Designing a nanobody against thioredoxin domain 2 from Prochlorococcus

The target is thioredoxin domain 2 from Prochlorococcus: MKRLLITLLAFLTFPNVYSSHLNNQRKFIVTSESTKESIELAKYLKNNGVVKYSAYWCPNCLNQSELFGKQAYSELNVVECARDSLDSQTQLCIDKKIKGFPTWEINGRLILGVLSLKELSKLTGFKN

The starting nanobody, numbered sequentially along its chain, is: EVQLVESGGGLVQPGGSLRLSCAASGFYILFDQMSWVRQAPGKGLEWVSYILGSDDYTNYADSVKGRFTISRDNSKNTLYLQMNSLRAEDTASYYCARGSGSPYNFDVWGQGTLVTVSS

Here is the predicted structure of the unmutated complex.
């Protein structure tokens, strides 16, 4: 049996370069406002089984969320894949064979990357 | 079993380069924040660099900025540290470590690889 790793917390001169993506809840903070159209798209995506696989520390995941804005983003079905998140569903991400972030699941197909709202509408048949 | 194994350390002259590797097993580094941490002989731990789940977001301690590059290959489940323009003060044991969600907390450590920078 291999030696257990000892976690060492030390008072070293660690620069505070890590803090921008770690908050007390280990979640994104989405700051942009949604439009009526982005909210309706987000609801449509959820109702049609679309899933965003995401990690709270992922910059592209935040970029994706800001395209929707805070109100629309709250309507999406988002799976948190980061192992150290309080809301983690890492095993689901492993089972789905997620290879990067963000990843969209649409009709059983995985699509890696940030998608514009127009692209998401086209892929799913959403009409505004 | 969760494991991190470092390799690539050795003796190098000042101004030289080394590339360290860290092979992870028992978990996928894709879902974790990963760091390099070093300990000079007789000194405390010094955080060196971190990388998030993509190569696009990295950061470095001021002491190594511009000389060291952290990267990873998710398909090989392996973390790297490219160290250029090495100096005597870079002499240390280098550890890779998995983040635990709180700042500067690491819950999995490798056994370390020794880098000696000497004439």
């Amino acid at each position: 049996m291999k030696r257990l790793l000892i976690t060492l917390l030390a008072f070293l001169t660690f620069p505070n370069v890590y803090s921008s993506h770690l908050n007390n809840q280990r979640k994104f903070i989405v700051t942009s406002e949604s439009t009526k159209e982005s909210i309706e798209l987000a609801k449509y995506l959820k109702n049609n089984g679309v899933v965003k696989y995401s990690a709270y520390w992922c910059p592209n995941c935040l970029n994706q969320s800001e395209l929707f804005g805070k109100q629309a983003y709250s309507e999406l079905n988002v799976v948190e894949c980061a192992r150290d998140s309080l809301d983690s569903q890492t095993q689901l991400c492993i089972d789905k064979k997620i290879k990067g972030f963000p990843t969209w699941e649409i009709n059983g197909r995985l699509i890696l990357g940030v998608l514009s709202l127009k692209e998401l509408s086209k892929l799913t048949g959403f009409k505004n | 079993e969760v494991q991190l194994v470092e390799s690539g350390g050795g003796l190098v002259q000042p101004g030289g380069s080394l590339r360290l590797s860290c092979a992870a097993s028992g978990f996928y580094i894709l879902f974790d924040q990963m760091s390099w941490v070093r300990q000079a002989p007789g000194k405390g731990l010094e955080w060196v660099s971190y990388i998030l789940g993509s190569d696009d977001y990295t950061n470095y301690a001021d002491s190594v900025k511009g000389r060291f590059t952290i990267s990873r290959d998710n398909s090989k489940n392996t973390l790297y540290l490219q160290m250029n323009s090495l100096r005597a003060e870079d002499t240390a044991s280098y550890y890779c470590a998995r983040g635990s969600g709180s700042p500067y907390n690491f819950d999995v450590w490798g056994q370390g690889t020794l880098v000696t920078v000497s004439s």

All structures and outcomes here are computed from models and their interface scores, not measured by experiment.

Trial 1 makes the mutation S100Y in the binder's CDR3 loop, where serine only grazes target Asp84. The variant is superior by the score and becomes the running best. Tyr100 lies against target Arg26 and Asp84 and hydrogen-bonds to Arg26. Its longer reach probably explains the gain, which comes even though binder Gln33 loses a hydrogen bond to target Tyr18.

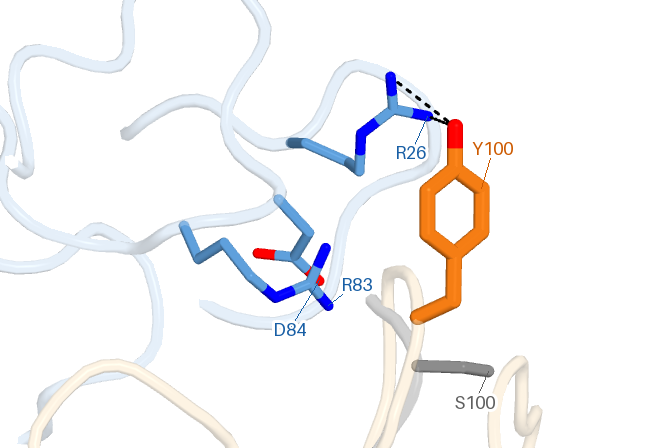
S100Y near target Arg26, Arg83 and Asp84, with the old side chain gray, the new one orange and target residues blue. Only one of the repeated predictions is pictured each time, with dashes for its possible hydrogen bonds; the text counts only contacts that most of the models share.

Trial 2 combines Y50F in CDR2 with Y100E and D107S in CDR3. Binder Tyr50 rests on target Tyr18, Tyr100 meets target Arg26 and Asp84, and Asp107 forms a salt bridge with target Arg83. By the score this design is superior, so all three mutations are carried forward. In a shifted pose, Phe50 has no consistent partner and Ser107 only brushes Arg83, while Glu100 forms salt bridges with both arginines. A carboxylate suits that positive pair, although no single mutation can be credited.

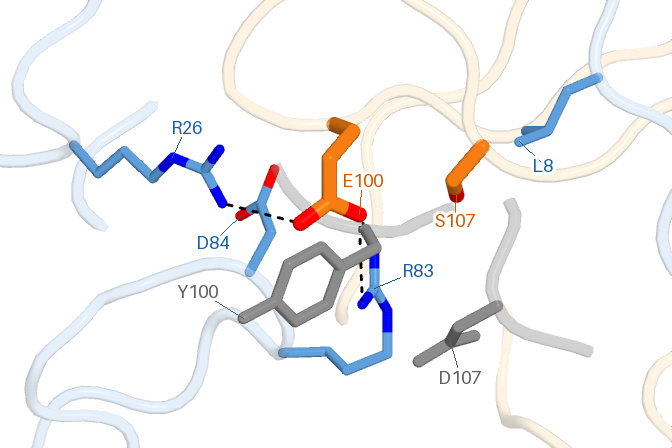
Y100E and D107S with target Leu8, Arg26, Arg83 and Asp84.

Trial 3 tests Q33R in CDR1, where the binder's glutamine hydrogen-bonds to target Tyr56 and sits against Trp57. The score is essentially unchanged, and the running best stays. The binder repositions and Arg33 leans on target Leu22, apparently an even trade for the glutamine's contacts.

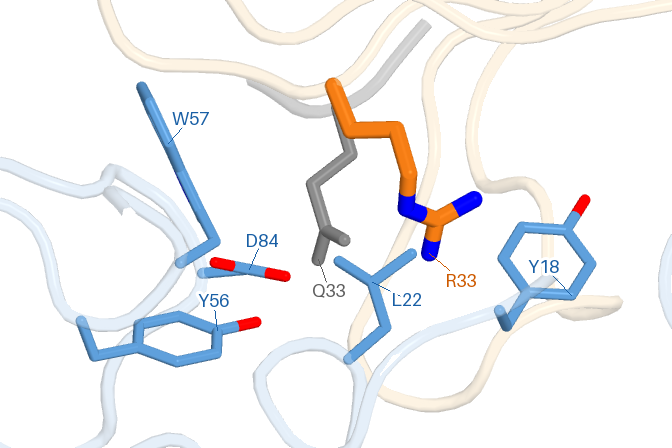
Q33R with target Tyr18, Leu22, Tyr56, Trp57 and Asp84.

Trial 4 pairs E100Y with F106Y in CDR3. Binder Glu100 bridges target Arg26 and Arg83, while Phe106 just reaches target Leu8. The pair is far inferior by the score and is dropped. No reliable binding pose emerges. Losing the salt bridges is a plausible cause, but this trial alone cannot separate the mutations.

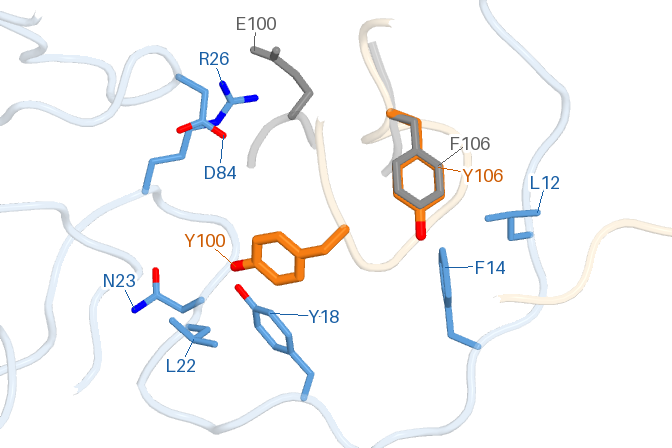
E100Y and F106Y laid onto the earlier pose, with target Leu12, Phe14, Tyr18, Leu22, Asn23, Arg26 and Asp84.

Trial 5 takes F106Y alone, adding a hydroxyl to the binder ring that skims target Leu8. It comes out about level by the score and is not kept. Tyr106 finds no lasting contact, and in the altered pose binder Phe50 meets target Tyr18. Since this mutation is tolerated, suspicion for trial 4 falls on E100Y. Tyrosine improves on serine at position 100, yet seems a poor substitute for glutamate in this background.

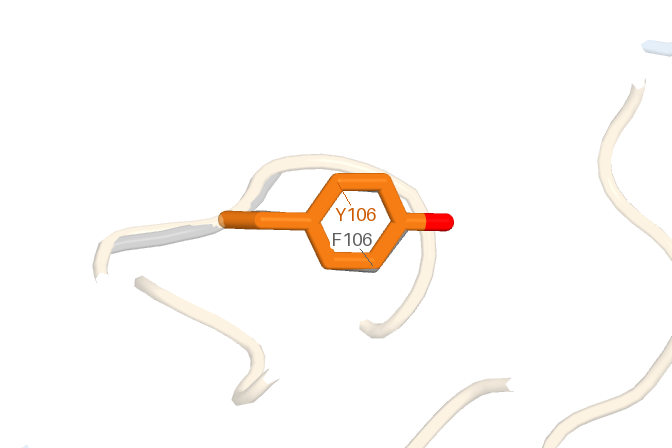
F106Y, with the old binder laid onto the new pose and no target residue near enough to draw.

Trial 6 changes CDR3 with G101D, Y104F and V108S. The backbone of binder Gly101 hydrogen-bonds to target Asp84, Tyr104 lies on target Phe14, and Val108 grazes target Leu5. The score rates the variant far inferior, and it is discarded. The model cannot place it with confidence. An aspartate beside Asp84 could cause repulsion, though the other mutations may contribute.

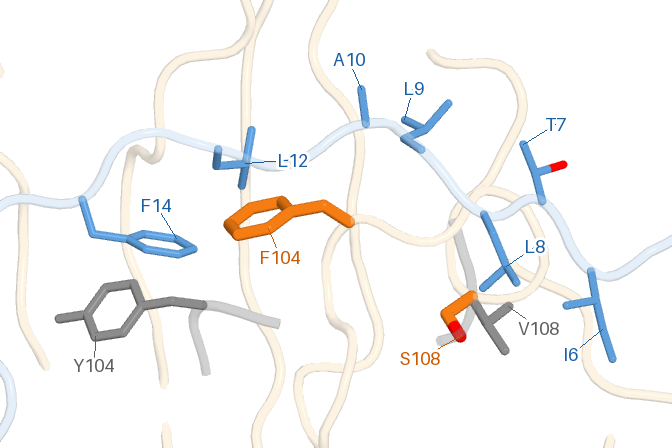
Y104F and V108S laid onto the earlier pose, with target Ile6, Thr7, Leu8, Leu9, Ala10, Leu12 and Phe14.

Trial 7 introduces G53I in CDR2, at a binder glycine in faint contact with target Trp57. It is inferior by the score and is set aside. The pose moves, Ile53 presses on target Cys58, and binder Tyr57 gains a hydrogen bond to target Asn60. These added contacts do not explain the loss; perhaps a branched side chain fits this part of the loop poorly.

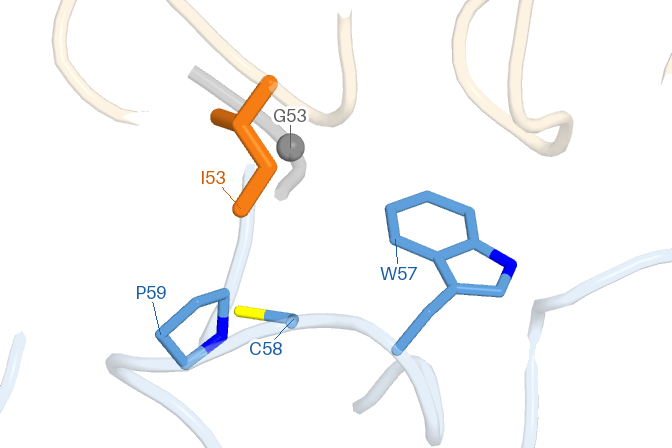
G53I with target Trp57, Cys58 and Pro59.

Trial 8 makes N59V in CDR2, where the binder's asparagine has no regular partner on the target. The running best stands, as this variant is inferior by the score. In a changed pose, Val59 touches target Phe14 and binder Phe50 touches target Tyr18. The contacts offer no clear reason, a reminder that extra hydrophobic contact need not help.

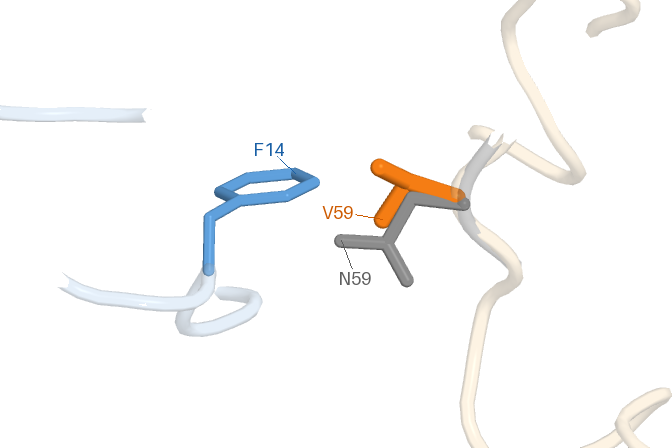
N59V near target Phe14, with the old binder laid onto the new pose.

Trial 9 combines Q33R, L52I and E100Y across all three CDRs. Binder Gln33 contacts target Tyr56 and Trp57, Leu52 also rests on Trp57, and Glu100 pairs with target Arg26 and Arg83. The result is far inferior by the score and is not retained. After a shift, Arg33 keeps Trp57 and forms a salt bridge with target Asp84, and Ile52 touches target Leu22 and Trp57. However, Tyr100 only skims Asp84, and binder Arg98 and Gly99 both let go of Arg83. Losing hold of that arginine probably outweighs the new salt bridge.

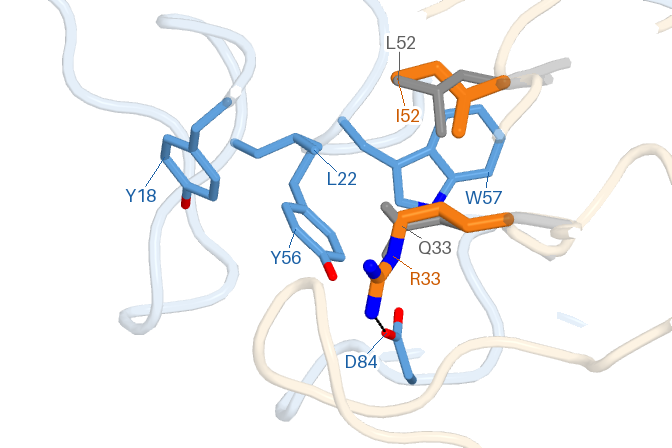
Q33R and L52I with target Tyr18, Leu22, Tyr56, Trp57 and Asp84.

Trial 10 applies D56G in CDR2 with E100Y and S107D. Binder Asp56 has no stable contact, Glu100 holds the two target arginines, and Ser107 brushes target Arg83. By the score the combination is far inferior, and it is dropped. Gly56 remains unengaged and Tyr100 lies on target Asp84. The binder shifts toward the target's N-terminal stretch: Asp107 meets target Arg3, binder Arg98 comes near that same positive charge, and framework Val37 and Trp109 touch target Leu8 and Ile6. These contacts seem a poor replacement for the salt bridges of Glu100.

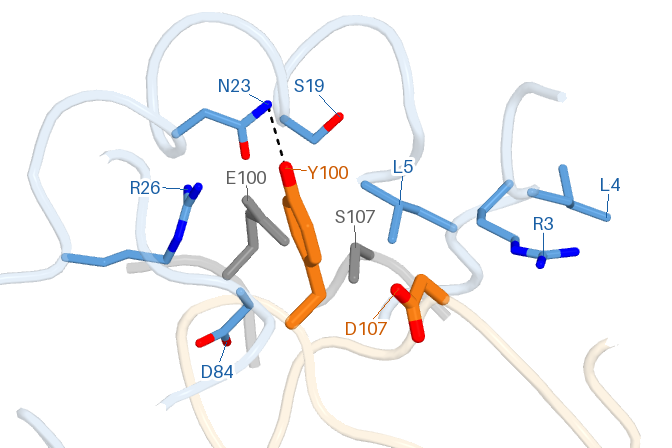
E100Y and S107D with target Arg3, Leu4, Leu5, Ser19, Asn23, Arg26 and Asp84.

Trial 11 brings together L30N, L52Y and G101T. Binder Leu30, in CDR1, lies against target Lys99 and Phe101, Leu52 against target Trp57, and Gly101 bonds through its backbone to target Asp84. This set proves far inferior by the score and is left behind. It yields no dependable pose. Weaker hydrophobic packing at position 30 or crowding at 52 or 101 could each be responsible.

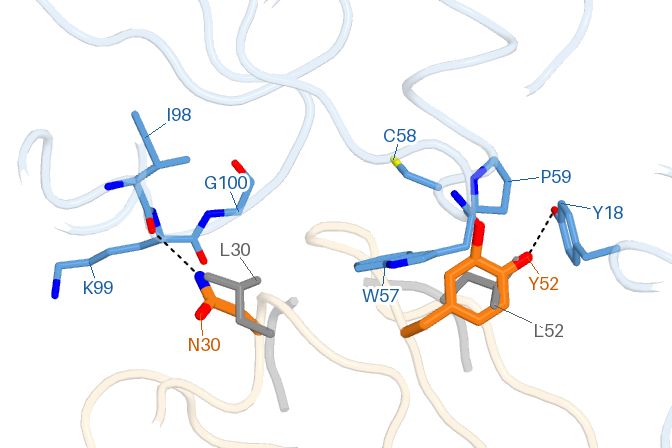
L52Y and L30N with target Tyr18, Trp57, Cys58, Pro59, Ile98, Lys99 and Gly100.

Trial 12 tests F31R in CDR1. The binder's phenylalanine nestles among target Cys81, Thr90, Cys93, Ile94 and Phe101, and its backbone hydrogen-bonds to that of target Arg83. The mutation is far inferior by the score and is rejected. No convincing complex is predicted, likely because this largely nonpolar pocket cannot accommodate a charged group in place of the ring.

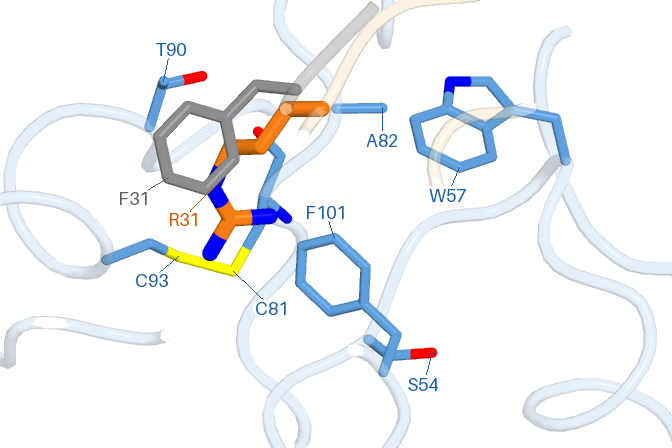
F31R laid onto the earlier pose, with target Ser54, Trp57, Cys81, Ala82, Thr90, Cys93 and Phe101.

Trial 13 combines F31W, L52M and G99R. Binder Phe31 fills the pocket just described, Leu52 touches target Trp57, and the backbone of Gly99 in CDR3 hydrogen-bonds to target Arg83. The score places this variant far inferior to the running best, which stays. Its pose is uncertain. Tryptophan may be too large for the pocket, and Arg99 may repel Arg83, but neither effect is isolated.

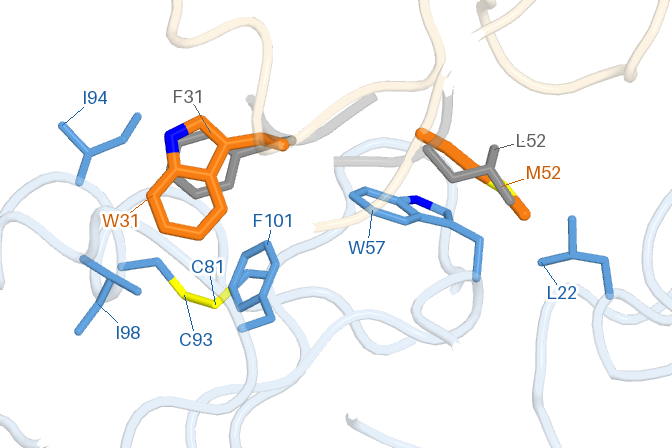
F31W and L52M with target Leu22, Trp57, Cys81, Cys93, Ile94, Ile98 and Phe101.

Trial 14 makes F31H, G53S and Y57E. Besides the pocket-filling Phe31, these replace binder Gly53, which grazes target Trp57, and binder Tyr57 in CDR2, which rests on target Pro59. The design is far inferior by the score and is not adopted. The model settles on no trustworthy arrangement. Histidine may be too polar for the pocket, although the CDR2 mutations could share the blame.

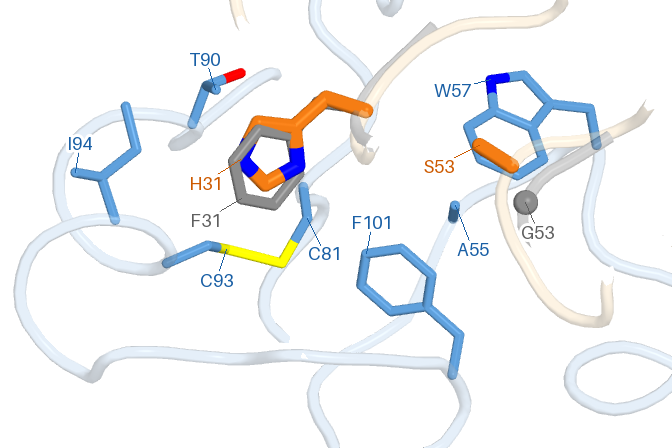
F31H and G53S laid onto the earlier pose, with target Ala55, Trp57, Cys81, Thr90, Cys93, Ile94 and Phe101.

Trial 15 tries G101W alone, at the binder glycine whose backbone bonds to target Asp84. It is far inferior by the score, leaving the running best in place. Trp101 reaches target Tyr18 and Leu22, but the pose moves, and target Arg83 loses both its hydrogen bond to binder Gly99 and its salt bridge to Glu100. A side chain here probably disturbs the close fit of CDR3, which would also be consistent with trials 6 and 11.

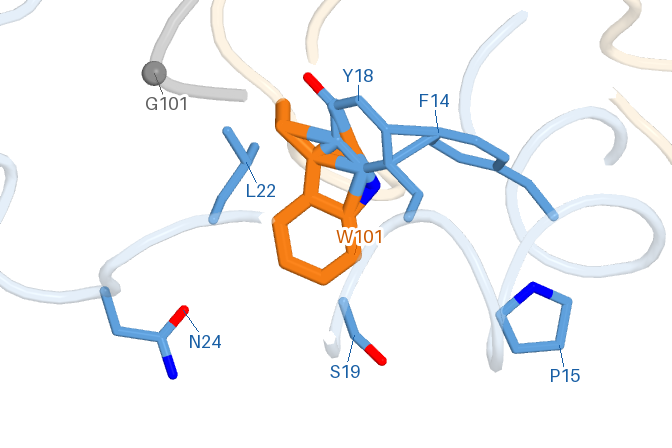
G101W with target Phe14, Pro15, Tyr18, Ser19, Leu22 and Asn24, the old binder laid onto the new pose.

Trial 16 pairs Q33R with G99A. Binder Gln33 contacts target Tyr56 and Trp57, and Gly99 makes its backbone hydrogen bond to target Arg83. The pair is superior by the score and becomes the running best. Ala99 preserves the backbone bond. In the new pose, Arg33 hydrogen-bonds to target Tyr56 and the backbones of His21 and Asn23, lies along Tyr56 and Trp57, and forms a salt bridge with Asp84. Binder Phe50 gains target His21 and Leu22, and binder Leu52 gains His21. Because Q33R alone makes no difference, alanine may steady CDR3 in a shape that lets the arginine engage, but G99A has not been tested by itself.

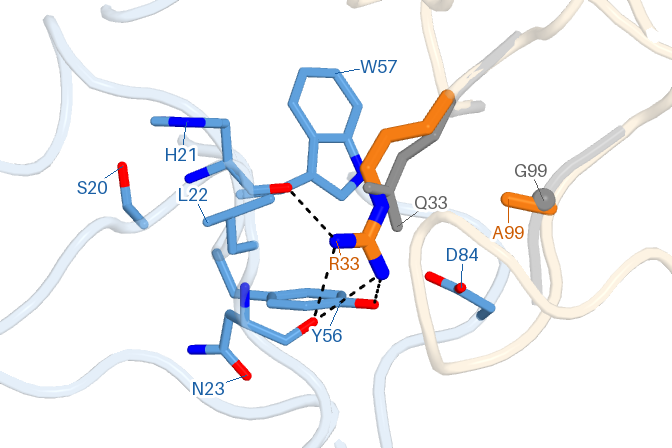
Q33R and G99A with target Ser20, His21, Leu22, Asn23, Tyr56, Trp57 and Asp84.

Trial 17 makes R33Y, replacing the binder arginine that links target His21, Asn23, Tyr56, Trp57 and Asp84. By the score it is far inferior, so arginine stays. No well-defined pose is found. Tyrosine lacks the positive charge and the multiple hydrogen-bond donors that this site appears to use.

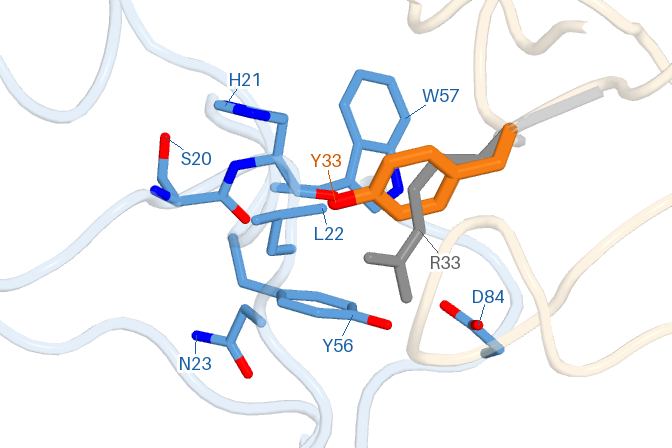
R33Y laid onto the earlier pose, with target Ser20, His21, Leu22, Asn23, Tyr56, Trp57 and Asp84.

Trial 18 combines F31L and F50A. Binder Phe31 occupies its pocket, and Phe50 covers target His21 and Leu22. This variant is far inferior by the score and is discarded. Leu31 keeps the backbone bond and touches target Cys81, Thr90 and Ile94, but misses Cys93 and Phe101, while Ala50 holds no contact. As the pose slides, binder Arg33 loses its bonds to target His21 and Asn23 and its packing on Tyr56, and framework Leu45 and Trp47 meet target Leu12, Phe14 and Pro15. Both smaller side chains may leave gaps, and their effects cannot be separated.

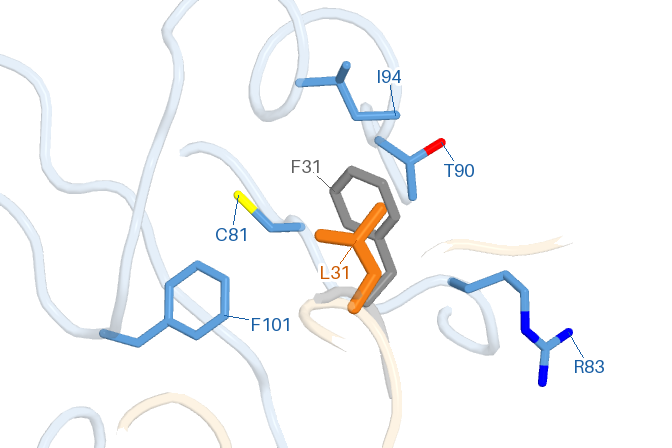
F31L with target Cys81, Arg83, Thr90, Ile94 and Phe101, the old binder laid onto the new pose.

The best design overall comes from trial 16 and carries Q33R, Y50F, G99A, S100E and D107S. It is far superior to the start by the score, and its interface is predicted with confidence.

Its sequence is: EVQLVESGGGLVQPGGSLRLSCAASGFYILFDRMSWVRQAPGKGLEWVSFILGSDDYTNYADSVKGRFTISRDNSKNTLYLQMNSLRAEDTASYYCARAEGSPYNFSVWGQGTLVTVSS

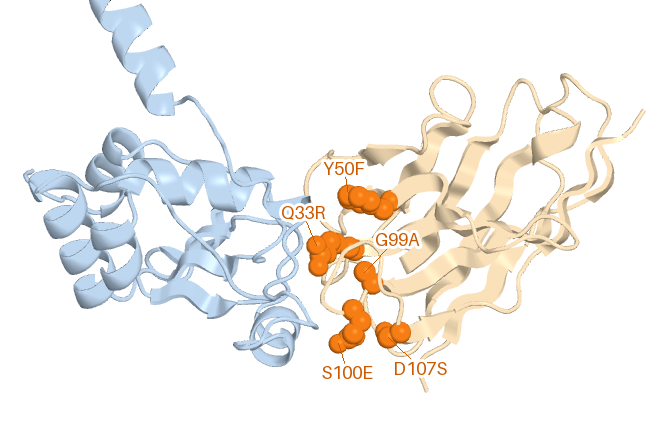
The final complex, with the target pale blue, the binder pale orange and side chains that differ from the start as orange spheres.

The predictions favor a binder that fills the target's nonpolar pocket around Cys81, Cys93, Ile94 and Phe101 with phenylalanine at position 31, flanked by Tyr28 and Leu30. Every variant replacing that phenylalanine fares much worse, though only arginine is tested alone. They also favor matching the target's charged patch, with binder Glu100 bridging Arg26 and Arg83, binder Asp32 pairing with Arg83, and binder Arg33 reaching Asp84 and nearby hydrogen-bond acceptors.

Small residues, alanine at 99 and glycine at 101, appear to let the CDR3 backbone bond to target Arg83 and Asp84, and the gain with Arg33 is seen only alongside Ala99. In CDR2, the best model has binder Phe50 and Leu52 covering target His21, Leu22, Trp57 and Pro59, while binder Ser54 and Asp55 hydrogen-bond to target Phe101 and Asn60, though these last two positions are never varied.

The predictions argue against a positive charge at binder position 31, tyrosine in place of Arg33 or Glu100, bulk at 101, and branched hydrophobic residues at 53 or 59. Above all, they disfavor new contacts that come at the cost of the hold on target Arg83.